# Mutating a nanobody against an acyl carrier protein

Target, acyl carrier protein from Sphingomonadales: MIADVLGLEAATVNEFTPETGLFGHLPELDSMAVAGLLTEMEDRLGFIIEDDDVDGEMLETYGGLLEFAHTKRVEA

Starting nanobody, numbered sequentially along its chain: QVQLVESGGGSVQPGESLRLSCQASGRIAIIVAMAWYRQAPGKQRELVARISFLGRLEYGDSAWGRFTISRDNTRNTVYLQMTSLNVEDTAVYYCNGFVLPNLDVFDLEEYWGRGTQVTVSS

In silico complex, binder last:
């Protein structure tokens, strides 16, 4: 569950929308937490994330994260 | 569970138009993306068109400005408007969807419809 990866309460994640701010908006989501999130996405969603796949825009909102996950699933 | 149900297929003559529909139903919090693929006899399945929830569009080579994908968020439905059909468009057209049943990105699931036959012949 993404709540466990980010150290958030499940109730907080249940309030997420595509516009919910992530990197730069959640104090808990620093660069170390980002690396952990990406690693868990690789493990659980079954794709490979390369260094040039990641930019700040993909992590700015939850919608950006979802779009990124979809793109990687399609490329796999 | 999520189901994708296609409709609108059929037989038409060259030059005619068809509109395909695909409705998603079931436990859905967010539809992340929906797409149309097609597979003709003896060929590999190929992308026809894709639309994401952010509105990003991707068209396969086969669409060549003749096909338009669109989405009706109020009905969880995606459409493929096909115009200027020719015999080479004869195929089974499949609906594909990436869906979240809840708000956890780790629960992202891919679904396929059963397909709808489109036949273009005189």
């Amino acid at each position: 569950m993404i709540a466990d990866v980010l150290g958030l309460e499940a109730a907080t994640v249940n309030e997420f929308t595509p516009e919910t701010g992530l990197f730069g908006h959640l104090p808990e989501l620093d660069s170390m937490a980002v690396a952990g999130l990406l690693t868990e996405m690789e493990d659980r969603l079954g794709f490979i994330i390369e260094d040039d796949d990641v930019d700040g825009e993909m992590l700015e909102t939850y919608g950006g994260l979802l779009e990124f996950a979809h793109t990687k699933r399609v490329e796999a | 569970q999520v189901q994708l149900v296609e409709s609108g297929g059929g037989s038409v003559q060259p030059g005619e138009s068809l509109r395909l529909s695909c409705q998603a139903s079931g436990r859905i919090a967010i539809i992340v993306a929906m797409a149309w693929y097609r597979q003709a006899p003896g060929k590999q399945r190929e992308l026809v068109a894709r639309i994401s929830f952010l509105g990003r569009l991707e068209y396969g080579d086969s669409a060549w400005g003749r096909f338009t994908i669109s989405r009706d968020n109020t009905r969880n439905t995606v459409y493929l408007q096909m115009t200027s059909l020719n015999v080479e468009d004869t195929a089974v057209y499949y609906c594909n969807g990436f869906v979240l049943p809840n708000l956890d990105v780790f629960d992202l699931e891919e679904y396929w419809g059963r397909g709808t036959q489109v036949t273009v012949s005189s």

All structures and binding effects described here are computed predictions, not measurements.

Variant 1. Leu54→Arg replaces a CDR2 leucine that rests against the target's Glu67. Predicted binding is greatly reduced, so the starting design remains the running best. Arginine could in principle pair with glutamate, but the variant cannot be placed reliably on the target, leaving the loss unexplained.

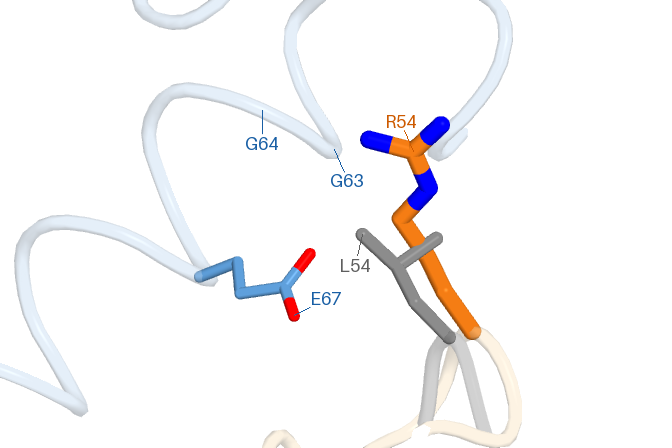
Leu54→Arg near target Gly63, Gly64 and Glu67, with the old side chain gray, the new one orange and target residues blue. Here and below, any dashes link polar atoms that lie close in one sampled model; the description keeps to bonds found in a majority of the models.

Variant 2. Asp104→Tyr/Phe106→Ile alters CDR3. Asp104 touches target Met1 and Ile2 and hydrogen-bonds to the Ile2 backbone, while Phe106 lies against target Met1, Ile2, Val5, Glu40, Met41 and Arg44. The variant is predicted to bind far more weakly and is discarded. Its position is uncertain, and either mutation could be responsible.

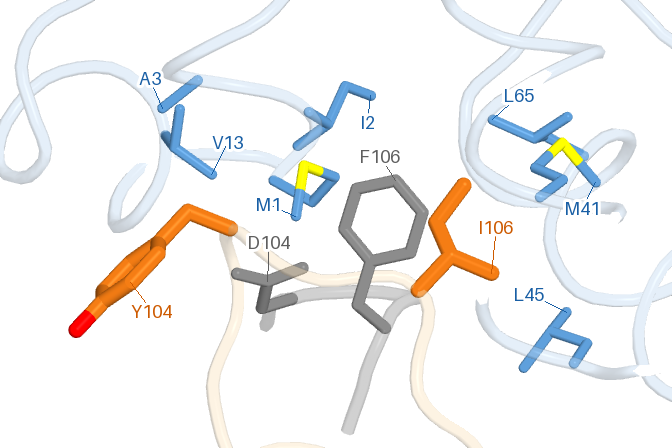
Asp104→Tyr/Phe106→Ile with target residues including Met1, Ile2 and Met41.

Variant 3. Asp104→Tyr alone changes the residue bonded to the target's Ile2 backbone. Predicted binding is again greatly reduced, with no dependable model of the complex. This mutation suffices for a large loss, perhaps because a bulky ring cannot reproduce aspartate's short polar contact.

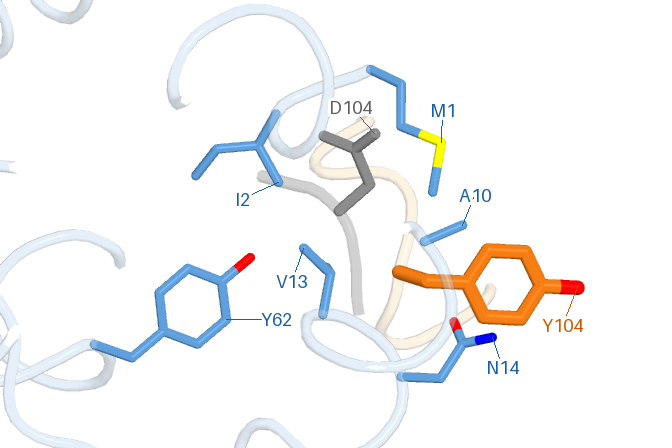
Asp104→Tyr, laid onto the earlier design's pose, near target Met1, Ile2 and Tyr62.

Variant 4. Arg50→Lys keeps the positive charge of a CDR2 residue touching target His70 and Val74. Predicted binding is reduced, and Arg50 stays. The modelled placement is too uncertain to show why, but charge alone evidently does not preserve arginine's contribution.

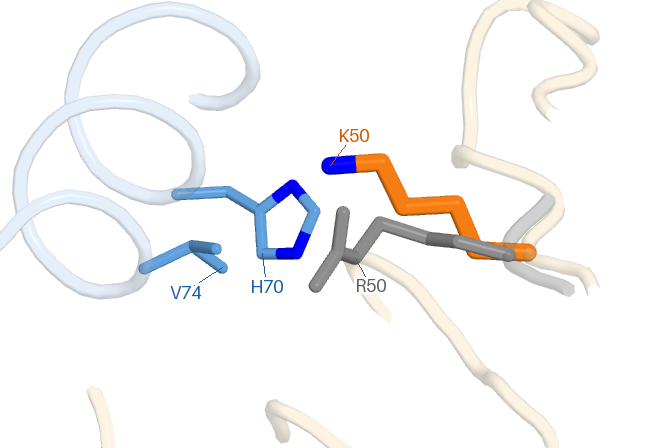
Arg50→Lys beside target His70 and Val74.

Variant 5. Val105→Ile enlarges a CDR3 residue that contacts target Tyr62 and Leu66 and forms a backbone hydrogen bond with Tyr62. Predicted binding is improved, making this the running best. Isoleucine keeps those interactions and also reaches target Ile2 and Leu65, although the nanobody's Leu108 loses contact with target Ala69. The extra carbon probably fills a hydrophobic recess more completely.

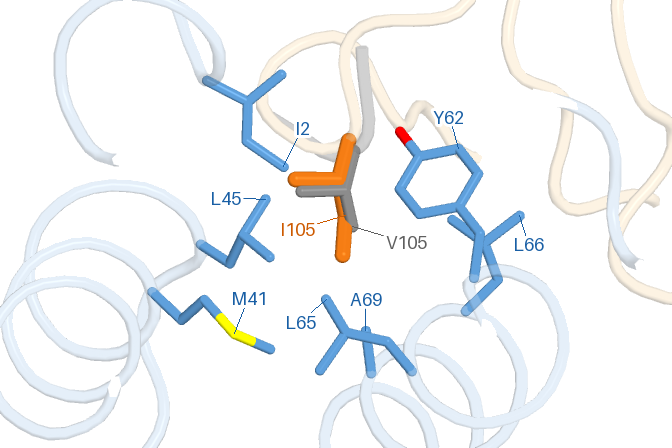
Val105→Ile among target Ile2, Tyr62, Leu65 and Leu66.

Variant 6. Asp104→Ser puts a small, neutral side chain against target Met1 and Ile2. The variant is predicted to bind far more weakly than the running best and has no trustworthy placement. Since both smaller and larger replacements fare badly, aspartate's particular reach or charge probably matters.

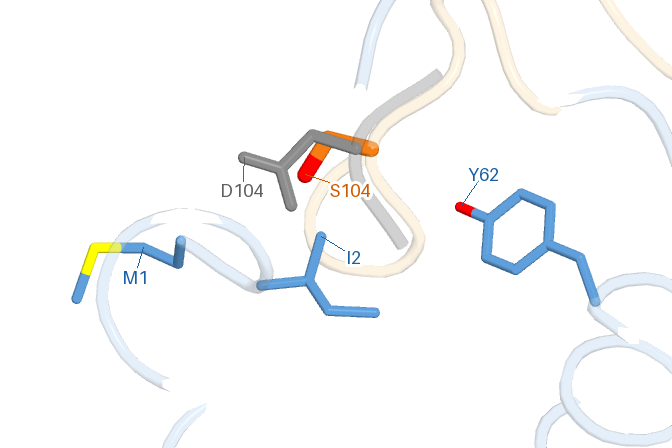
Asp104→Ser near target Met1, Ile2 and Tyr62.

Variant 7. Phe53→Tyr adds a hydroxyl to a CDR2 ring that now touches target Pro18 and Gly63. Predicted binding is essentially unchanged, and the mutation is not kept. Tyrosine retains only the Pro18 contact, and its hydroxyl finds no hydrogen-bonding partner on the target.

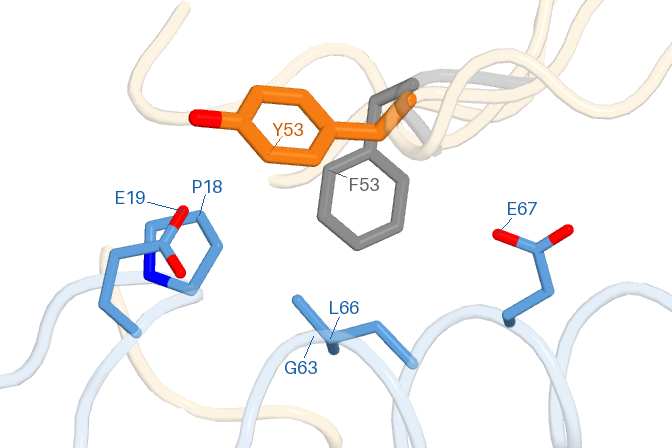
Phe53→Tyr near target Pro18 and Gly63.

Variant 8. Phe53→Gln exchanges the same ring, beside target Pro18 and Gly63, for a flexible amide. This variant is predicted to bind more tightly and becomes the running best. Glutamine gives up the ring's packing but hydrogen-bonds to the target's Gly63 backbone, suggesting that a polar group helps here when it can reach a partner.

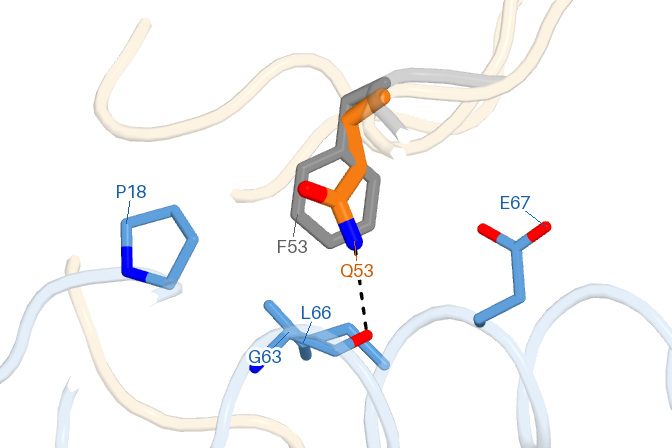
Phe53→Gln near target Pro18, Gly63 and Glu67.

Variant 9. Ile30→Thr changes a CDR1 residue nestled against target Pro18 and Leu66. Predicted binding is greatly reduced, so isoleucine stays. Threonine only grazes these residues, and a new contact between the nanobody's Ile105 and target Ala69 does not compensate. The shorter, more polar side chain probably covers this nonpolar patch poorly.

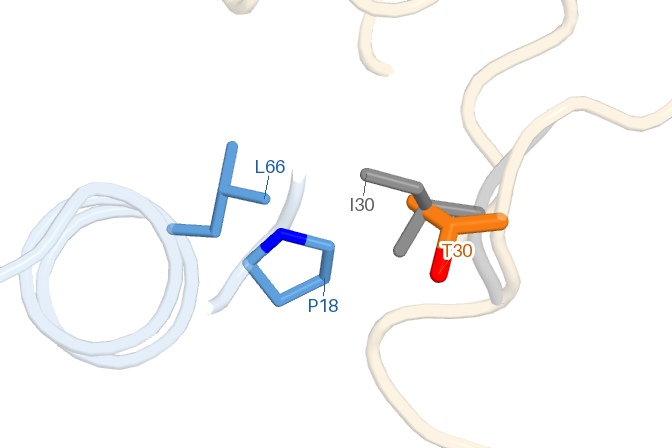
Ile30→Thr beside target Pro18 and Leu66.

Variant 10. Ser52→Leu/Leu54→Arg alters CDR2, where Ser52 hydrogen-bonds to target Glu67 and Leu54 touches target Gly63 and Glu67. Predicted binding is improved, and both mutations join the running best. Leu52 lies against Glu67, while Arg54 forms a salt bridge and a backbone hydrogen bond with it. The nanobody's Gln53 trades its Gly63 bond for a backbone bond to Glu67 and contact with Pro18, and its Val32 leaves target His70. Arg54 fared badly in variant 1, so its effect seems to depend on the surrounding sequence, and neither mutation can be credited alone.

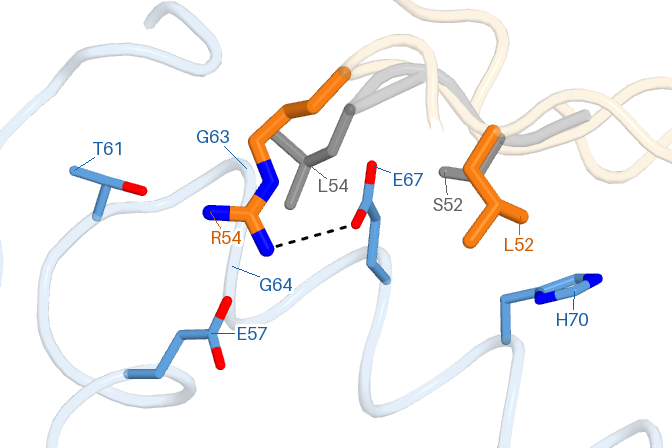
Ser52→Leu/Leu54→Arg with target residues including Gly63, Glu67 and His70.

Variant 11. Phe98→Tyr/Leu103→Arg modifies CDR3. Phe98 contacts target His70, Arg73 and Val74, while Leu103 touches target Asn14 and bonds through its backbone to target Tyr62. Predicted binding is about the same, and neither mutation is retained. The old contacts persist, Arg103 adds a hydrogen bond to the target's Phe16 backbone, and the nanobody's Ile105 and Leu108 reach target Ala69, all without evident benefit.

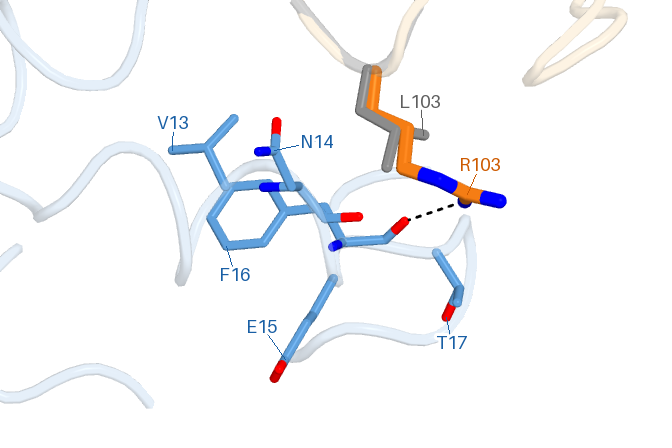
Leu103→Arg near target Asn14 and Phe16.

Variant 12. Phe98→Tyr alone modifies the ring against target His70, Arg73 and Val74. It leaves predicted binding essentially unchanged and is set aside. Tyrosine touches the same residues, so the shared ring probably does the work.

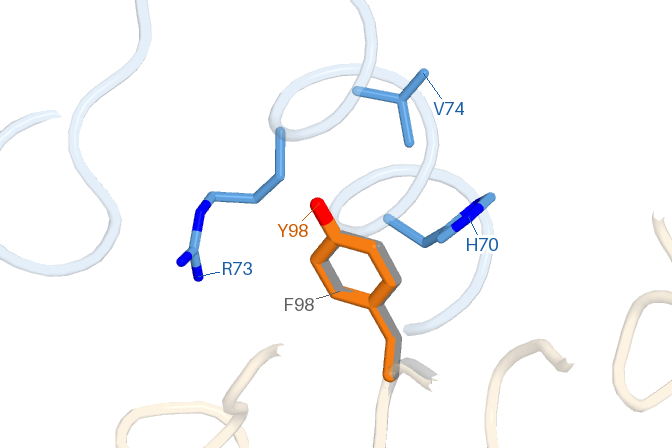
Phe98→Tyr beside target His70, Arg73 and Val74.

Variant 13. Arg54→Thr/Leu108→Glu replaces the arginine paired with target Glu67 and a CDR3 leucine whose backbone bonds to target Arg73. Predicted binding is greatly reduced, and both mutations are dropped. Thr54 hydrogen-bonds to Glu67, and new salt bridges join the nanobody's Glu108 to Arg73 and its Arg56 to Glu67. However, the backbone bonds from nanobody positions 53, 54 and 108 disappear. That loss may outweigh the new charge pairs, though the two mutations' effects cannot be separated.

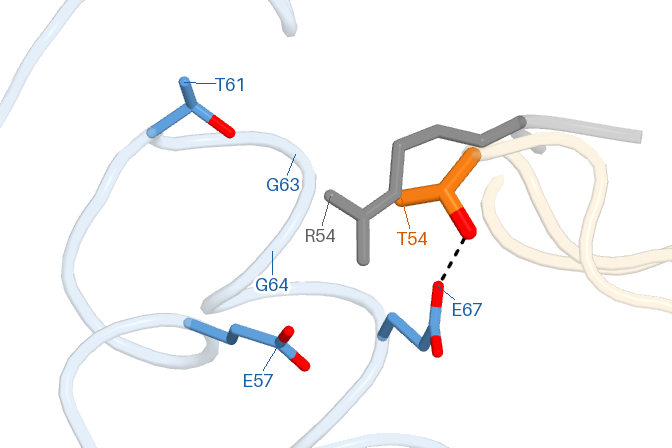
Arg54→Thr near target Gly63, Gly64 and Glu67.

Variant 14. Leu103→Arg alone changes the residue touching target Asn14 and backbone-bonded to target Tyr62. Predicted binding holds roughly steady, and leucine stays. Arginine keeps these interactions and adds hydrogen bonds to the target backbone at Asn14 and Phe16. Their benefit may be offset by the cost of desolvating and immobilizing a long, charged side chain.

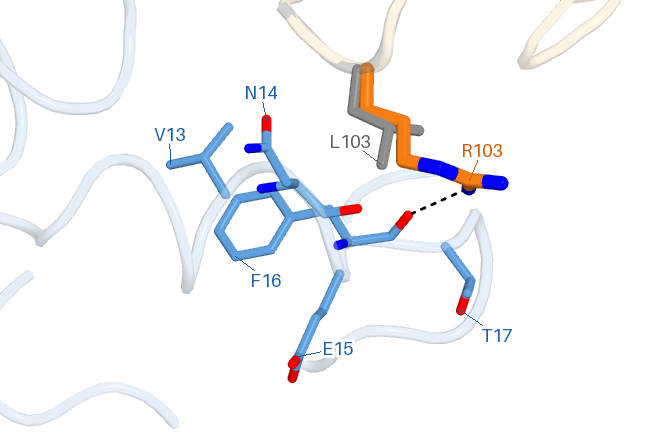
Leu103→Arg near target Val13, Asn14 and Phe16.

Variant 15. Asp104→Asn preserves the size but removes the charge of the residue bonded to the target's Ile2 backbone. The variant is predicted to bind more weakly and is not adopted. Asparagine loses that bond and only brushes target Met1, Ile2 and Tyr62. Together with the tyrosine and serine results, this suggests that the site favors a short carboxylate, a strong acceptor for backbone NH groups.

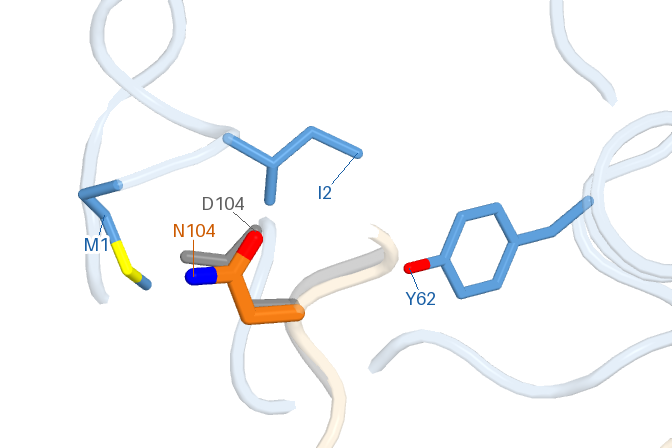
Asp104→Asn near target Met1, Ile2 and Tyr62.

Variant 16. Ala33→His enlarges a CDR1 residue touching target His70. Predicted binding is greatly reduced, so alanine stays. No reliable complex emerges, but a plausible explanation is that an imidazole ring crowds a space suited to a methyl group.

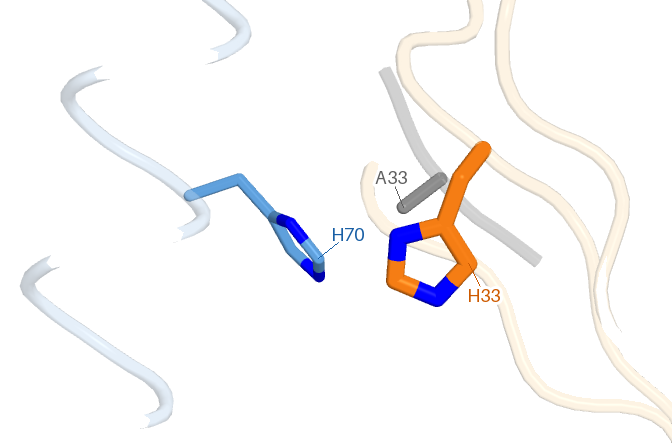
Ala33→His beside target His70.

Variant 17. Arg50→Leu removes the charge from a residue that now contacts only target His70. Predicted binding is essentially unchanged, and the running best stands. Leucine preserves the contact, suggesting that packing matters more than charge here. The contacts do not explain why lysine fared worse in the earlier background.

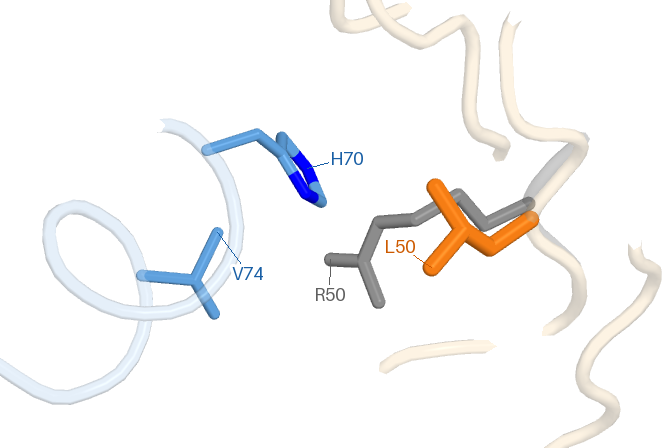
Arg50→Leu near target His70 and Val74.

The best design overall is variant 10, carrying Ser52→Leu/Phe53→Gln/Leu54→Arg/Val105→Ile. It is predicted to bind much more tightly than the starting nanobody, and its interface is modelled with moderate confidence.

Final sequence: QVQLVESGGGSVQPGESLRLSCQASGRIAIIVAMAWYRQAPGKQRELVARILQRGRLEYGDSAWGRFTISRDNTRNTVYLQMTSLNVEDTAVYYCNGFVLPNLDIFDLEEYWGRGTQVTVSS

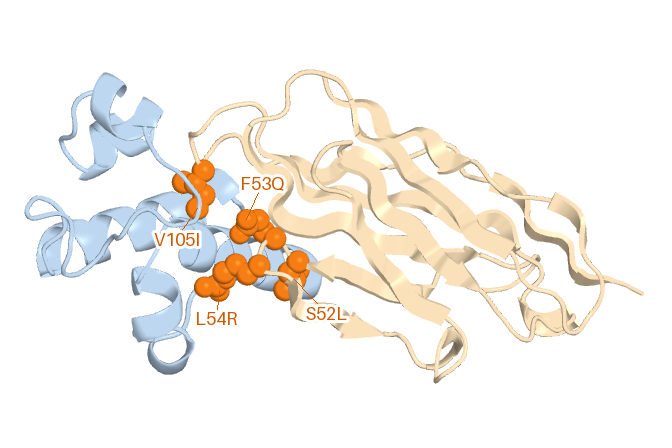
The final complex, with the target pale blue, the nanobody pale orange and side chains that differ from the start as orange spheres.

Against this target, the predictions favor close hydrophobic packing supported by backbone hydrogen bonds. In CDR3, Ile105 fits among target Ile2, Met41, Tyr62, Leu65 and Leu66, and Asp104 bonds to the target's Ile2 backbone. Phe106 covers a broad neighboring surface, although it is never mutated alone. In CDR1, the predictions prefer hydrophobic Ile30 against target Pro18 and Leu66, and small Ala33 against target His70. In CDR2, they favor Leu52, Gln53 and Arg54 as a set around target Glu67.

The nanobody has more latitude at position 50 (arginine or leucine), 98 (phenylalanine or tyrosine) and 103 (leucine or arginine). The predictions disfavor replacing Asp104, making position 30 shorter and polar, adding bulk at 33, placing lysine at 50, and introducing Arg54 alone into the starting loop. Extra hydrogen bonds or salt bridges do not by themselves guarantee tighter predicted binding.